# A nanobody interface on an Actinomycetes glyoxalase

This site on an Actinomycetes glyoxalase mixes methionine, proline and tryptophan with polar amides and acids. A binder must cover the nonpolar surface without leaving polar groups buried and unpaired.

Target sequence: MEISHLQKLTIPVADQDKAKAFYVDTLGFEVRNDTPLPMGNNARWIEVAPAGGQASFVLCNWMPDAPHVVNVMLQTKNTDADVESLRQAGLTVDDPMQTPWGKQATFSDPDGNTFVLTDGAS

Starting nanobody: QVQLVESGGGLVQAGGSLRLSCAASGFLPGALQIAWYRQAPGKEREWVAAINVETNEIKYADSVKGRFTISRDNAKNTVYLQMNSLKPEDTAVYYCYVLLGRMYWGQGTQVTVSA

All structures and outcomes here come from computation, not from measurement. Numbering is sequential along each chain rather than by an antibody scheme, and residues belong to the binder unless marked as the target's.

In the starting model, Q33, A50, N52, E57 and K59 surround target W101, while framework residues Y37, W47 and W105 meet the target stretch from M97 to P100. L32 in CDR1 and L99, G101 and M103 in CDR3 cover the adjoining surface. Each mutant is compared with the parent sequence, the best design up to that point.

## CDR3 and the surrounding loops

The first mutant combines G to Q at position 101 with M to N at position 103 and is predicted to bind far more weakly. In the parent, the G101 backbone hydrogen-bonds to target N71, and M103 rests against target M97, Q104, A105 and T106. The mutant cannot be placed reliably, so its contacts are unknown.

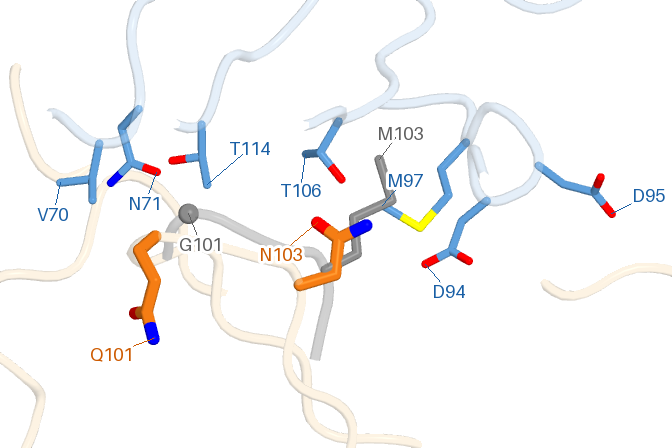
G to Q at position 101 and M to N at position 103 near target N71, M97 and T106, with old side chains gray, new ones orange and target residues blue. The close-ups each come from a single predicted structure, whose polar contacts are dashed; the discussion ignores those that don't recur across predictions.

N to K at position 52 with E to M at position 57 leaves predicted binding about unchanged. K52 keeps contact with target W101 and adds a hydrogen bond to the target S122 backbone, while the G30 backbone gains one to target N71. M57 lies against target W101 without the glutamate's hydrogen bond, so gains and losses may cancel. The parent sequence stays.

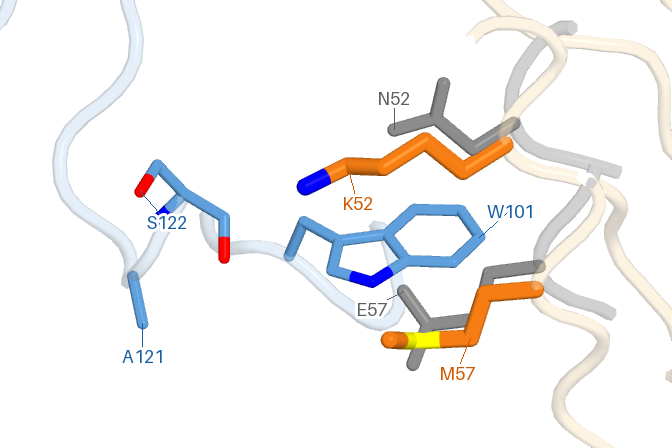
N to K at position 52 and E to M at position 57, near target W101 and S122.

Alone, M to N at position 103 scores below the parent. No dependable pose emerges, but a short amide probably cannot replace methionine's nonpolar contact with target M97. The larger drop in the first mutant suggests that Q101 carries an additional cost.

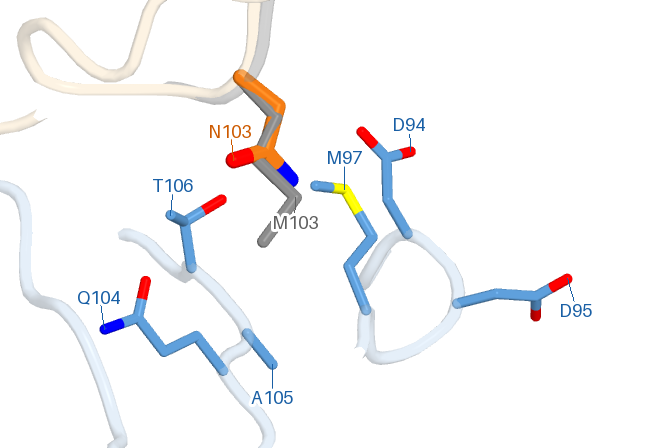
M to N at position 103, near target M97 and T106.

For L to N at position 32 with L to Y at position 99, the predicted effect is strongly negative. L32 normally touches target N71 and M73, and L99 meets target V116. Added polarity and bulk may disrupt this patch, although the mutant's placement is uncertain.

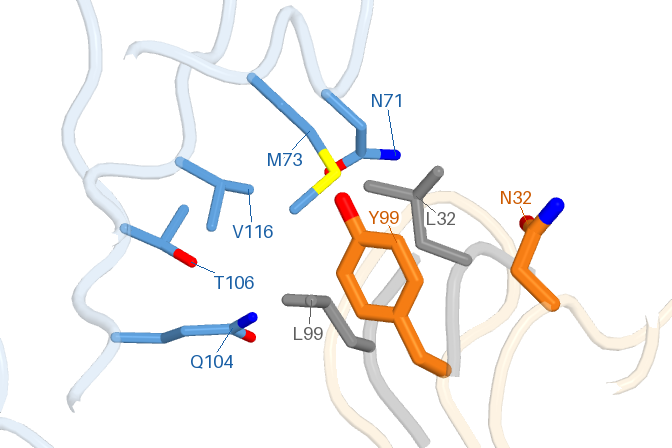
L to N at position 32 and L to Y at position 99, near target M73 and V116.

A mutant with I to M at position 51, L to K at position 99 and L to F at position 100 comes out far behind in the prediction. In the parent, I51 only grazes target W101, as L100 does target N71. Putting a charge beside target V116 is a plausible cost, but there is no reliable structure to support this.

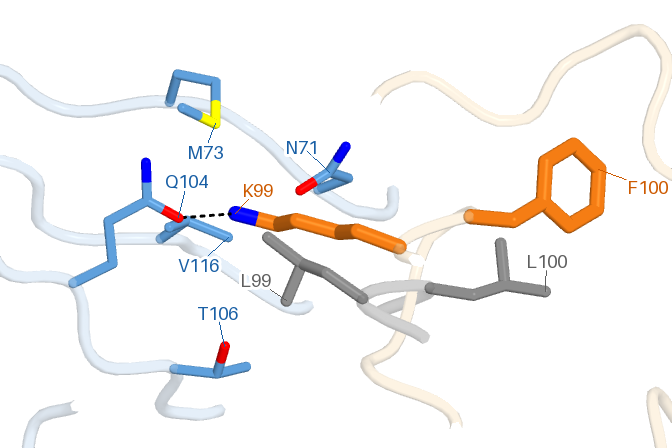
L to K at position 99 and L to F at position 100, near target N71 and V116.

Together, K to I at position 59, L to N at position 100 and G to Y at position 101 are predicted to weaken binding. The parent's K59 lies along target P100 and W101, and G101 bonds to target N71. The mutant's pose is too uncertain to show which contacts survive.

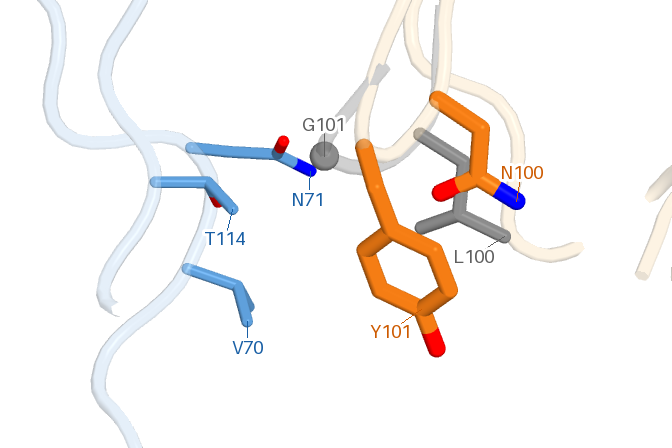
L to N at position 100 and G to Y at position 101, near target V70 and N71.

With only L to N at position 100, the nanobody is predicted to bind more tightly. Leucine's glancing contact with target N71 becomes a hydrogen bond, a natural pairing because both amides can donate and accept. The preceding loss therefore probably involves I59, Y101 or both. This mutant becomes the parent sequence.

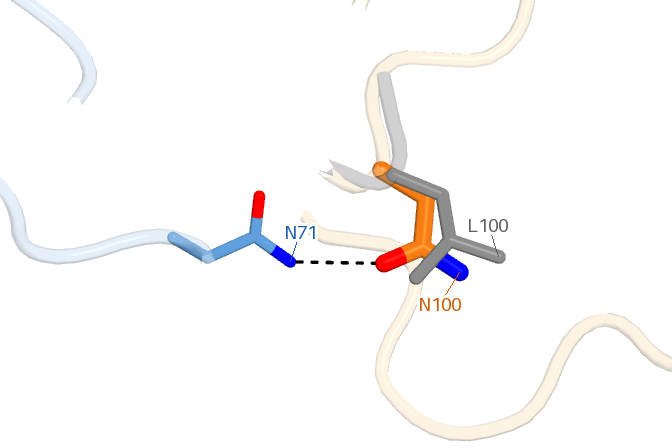
L to N at position 100, beside target N71.

## CDR1 and the surface around target N71

I to L at position 34 with E to G at position 54 scores above the parent, and both substitutions are carried forward. Neither position holds a steady contact with the target before or after, so the contacts do not explain the gain.

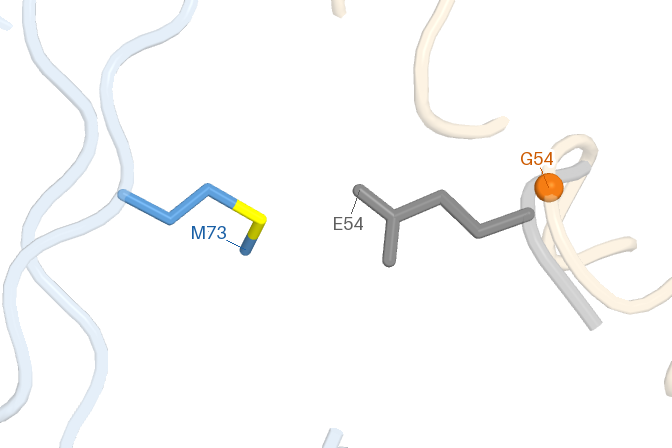
E to G at position 54, shown with target M73.

L to R at position 32 with N to Y at position 100 is predicted to weaken binding greatly. R32 still reaches target N71 but loses target M73, and Y100 merely brushes target N71. Losing both a nonpolar contact and the hydrogen bond may account for the drop.

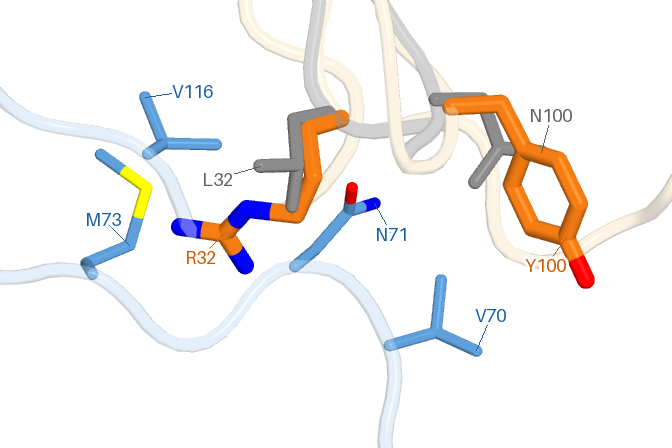
L to R at position 32 and N to Y at position 100, near target N71 and M73.

Combining L to P at position 32, A to V at position 50 and G to P at position 101 has a large negative predicted effect. The mutant has no trustworthy pose. Prolines could distort the loops that meet target N71, while valine could crowd the spot where A50 fits against target P100 and W101.

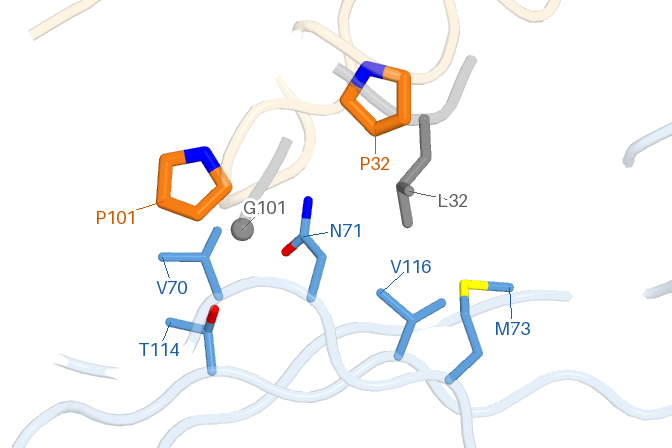
L to P at position 32 and G to P at position 101, near target N71 and M73.

Q to Y at position 33 comes out behind in the prediction. Tyrosine contacts target M73, W101 and Q104, but gives up glutamine's hydrogen bond to target Q104. The broader contact apparently does not repay the lost polar pairing.

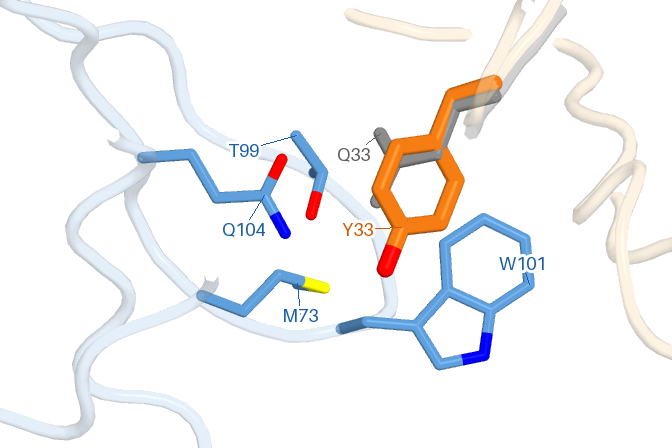
Q to Y at position 33, near target M73, W101 and Q104.

The mutant with N to E at position 100 is predicted to bind more weakly. The longer, charged side chain scarcely meets target N71, and loss of that hydrogen bond is a likely cause. Elsewhere, R45 gains contact with target M97 and M103 with target Q104, while E57 loses its packing against target W101.

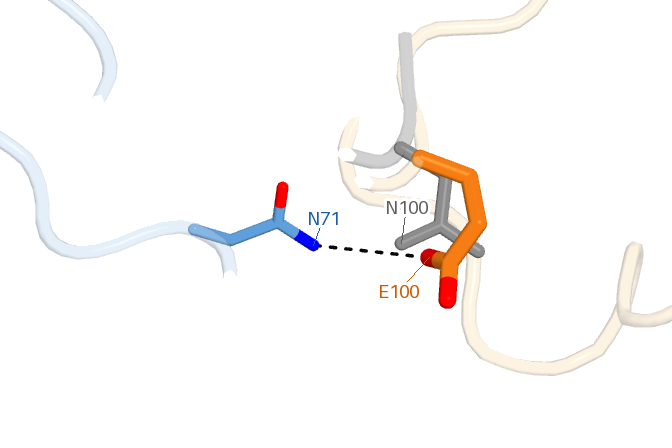
N to E at position 100, beside target N71.

L to F at position 32 scores far below the parent. Phenylalanine keeps target M73 but loses target N71, and the same shifts at M103 and E57 recur. Hydrophobicity alone seems insufficient: here leucine spans both target residues, whereas phenylalanine and arginine each miss one.

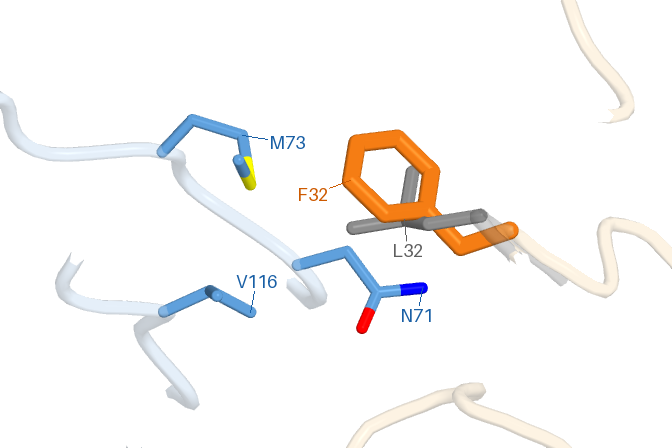
L to F at position 32, near target N71 and M73.

## CDR2, target W101 and the neighbouring loops

A mutant carrying P to S at position 29, G to N at position 30 and N to K at position 52 comes out ahead in the prediction and becomes the parent sequence. S29 and N30 make no persistent target contact. K52 again lies against target W101 and bonds to the target S122 backbone, a reach that suits lysine's long chain and terminal amine. That bond may help, but K52 is never tested alone and gives no net gain alongside M57.

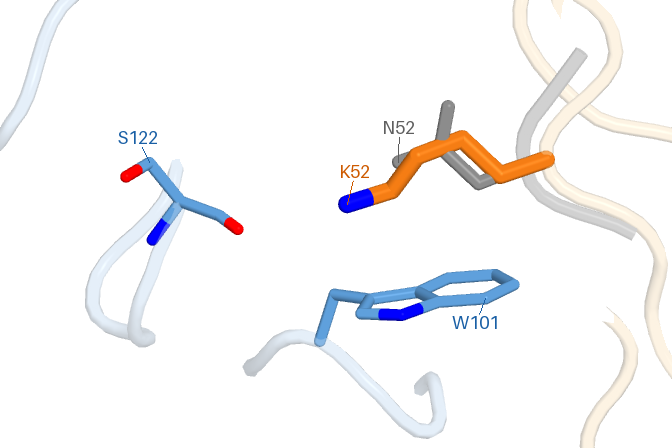
N to K at position 52, near target W101 and S122.

With I to K at position 51, E to R at position 57 and L to W at position 99, predicted binding is far weaker. No pose is well defined. Arginine's side chain cannot accept a hydrogen bond from target W101 as glutamate can, and tryptophan may be too large beside target V116. Neither effect can be separated from that of K51.

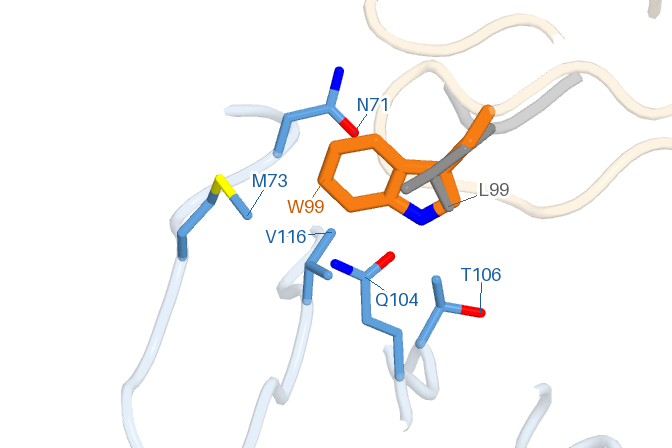
L to W at position 99 near target M73 and V116, with the mutant laid onto the earlier design's pose.

K to Y at position 59 with G to Y at position 101 falls far behind in the prediction. Y59 still covers target P100 and W101, but E57 loses its hold on that tryptophan. Y101 contacts target V70 instead of bonding to target N71, and N100 now bonds to target N71 through its backbone rather than its side chain. Either ring may displace a neighbouring polar contact.

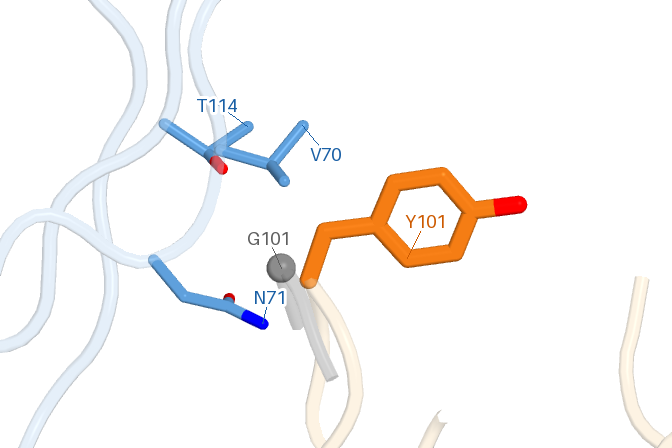
G to Y at position 101, near target V70 and N71.

The predicted effect of L to I at position 99 with M to N at position 103 is strongly negative. I99 retains target V116 and adds target T106, whereas N103 leaves target M97 and only skims target D94 and T106. This fits the earlier loss with N103 alone, though isoleucine may also contribute.

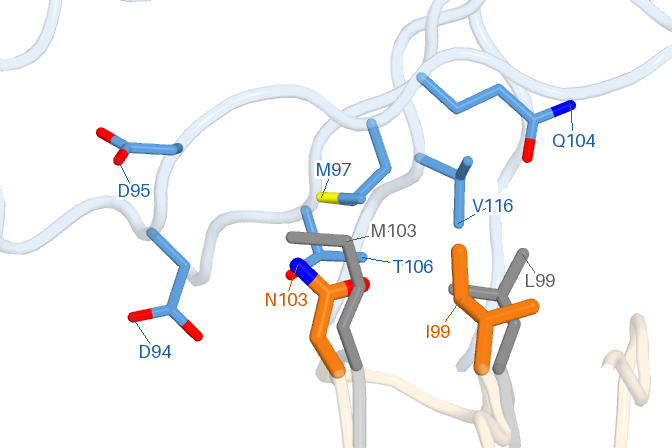
L to I at position 99 and M to N at position 103, near target M97, T106 and V116.

G to E at position 54 with N to L at position 100 restores two starting residues and scores far below the parent. Position 54 still has no steady target contact, and L100 forfeits the hydrogen bond to target N71. This supports the value of N100 while leaving the share of position 54 unresolved.

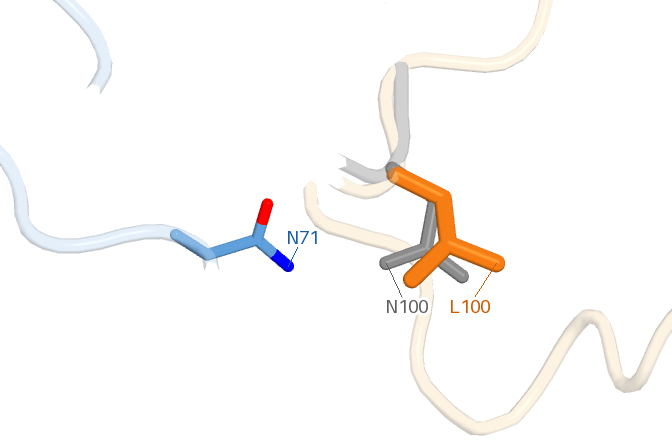
N to L at position 100, beside target N71.

## The whole interface

The best design overall carries S29, N30, L34, K52, G54 and N100. It is predicted to bind far more tightly than the starting nanobody, and its interface is modelled with confidence.

Final sequence: QVQLVESGGGLVQAGGSLRLSCAASGFLSNALQLAWYRQAPGKEREWVAAIKVGTNEIKYADSVKGRFTISRDNAKNTVYLQMNSLKPEDTAVYYCYVLNGRMYWGQGTQVTVSA

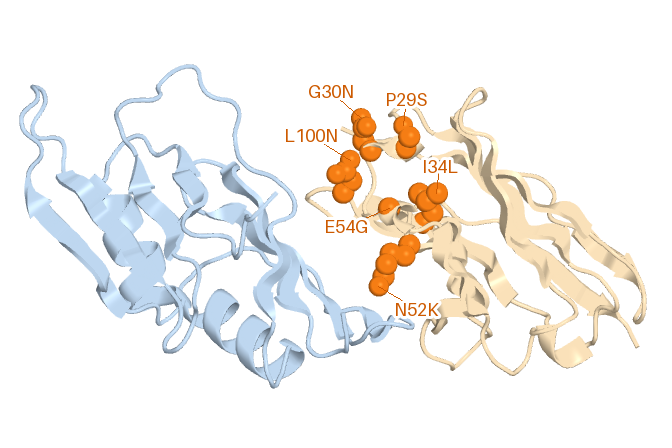
The final complex, with the target pale blue, the binder pale orange and side chains that differ from the start as orange spheres.

The predictions favor well-placed hydrogen-bonding groups: asparagine at position 100 and the glycine backbone at 101 for target N71, and glutamine at 33 for target Q104. Around target W101, the preferred design has a small A50, an acidic E57 and long lysines at 52 and 59, although the evidence for these comes only from combined substitutions.

For the nonpolar surface, the predictions favor leucine at 32, which in the final model rests against target N71, leucine at 99 against target V116, and methionine at 103 against target M97. The aromatic Y37, W47 and W105 cover target M97 to P100 but are never varied. The changes to avoid, by prediction, are aromatic rings at 32 or 33, a short amide at 103, and glutamate or leucine at 100. Less directly, the results also argue against bulk or charge at 99 and against replacing glycine at 101.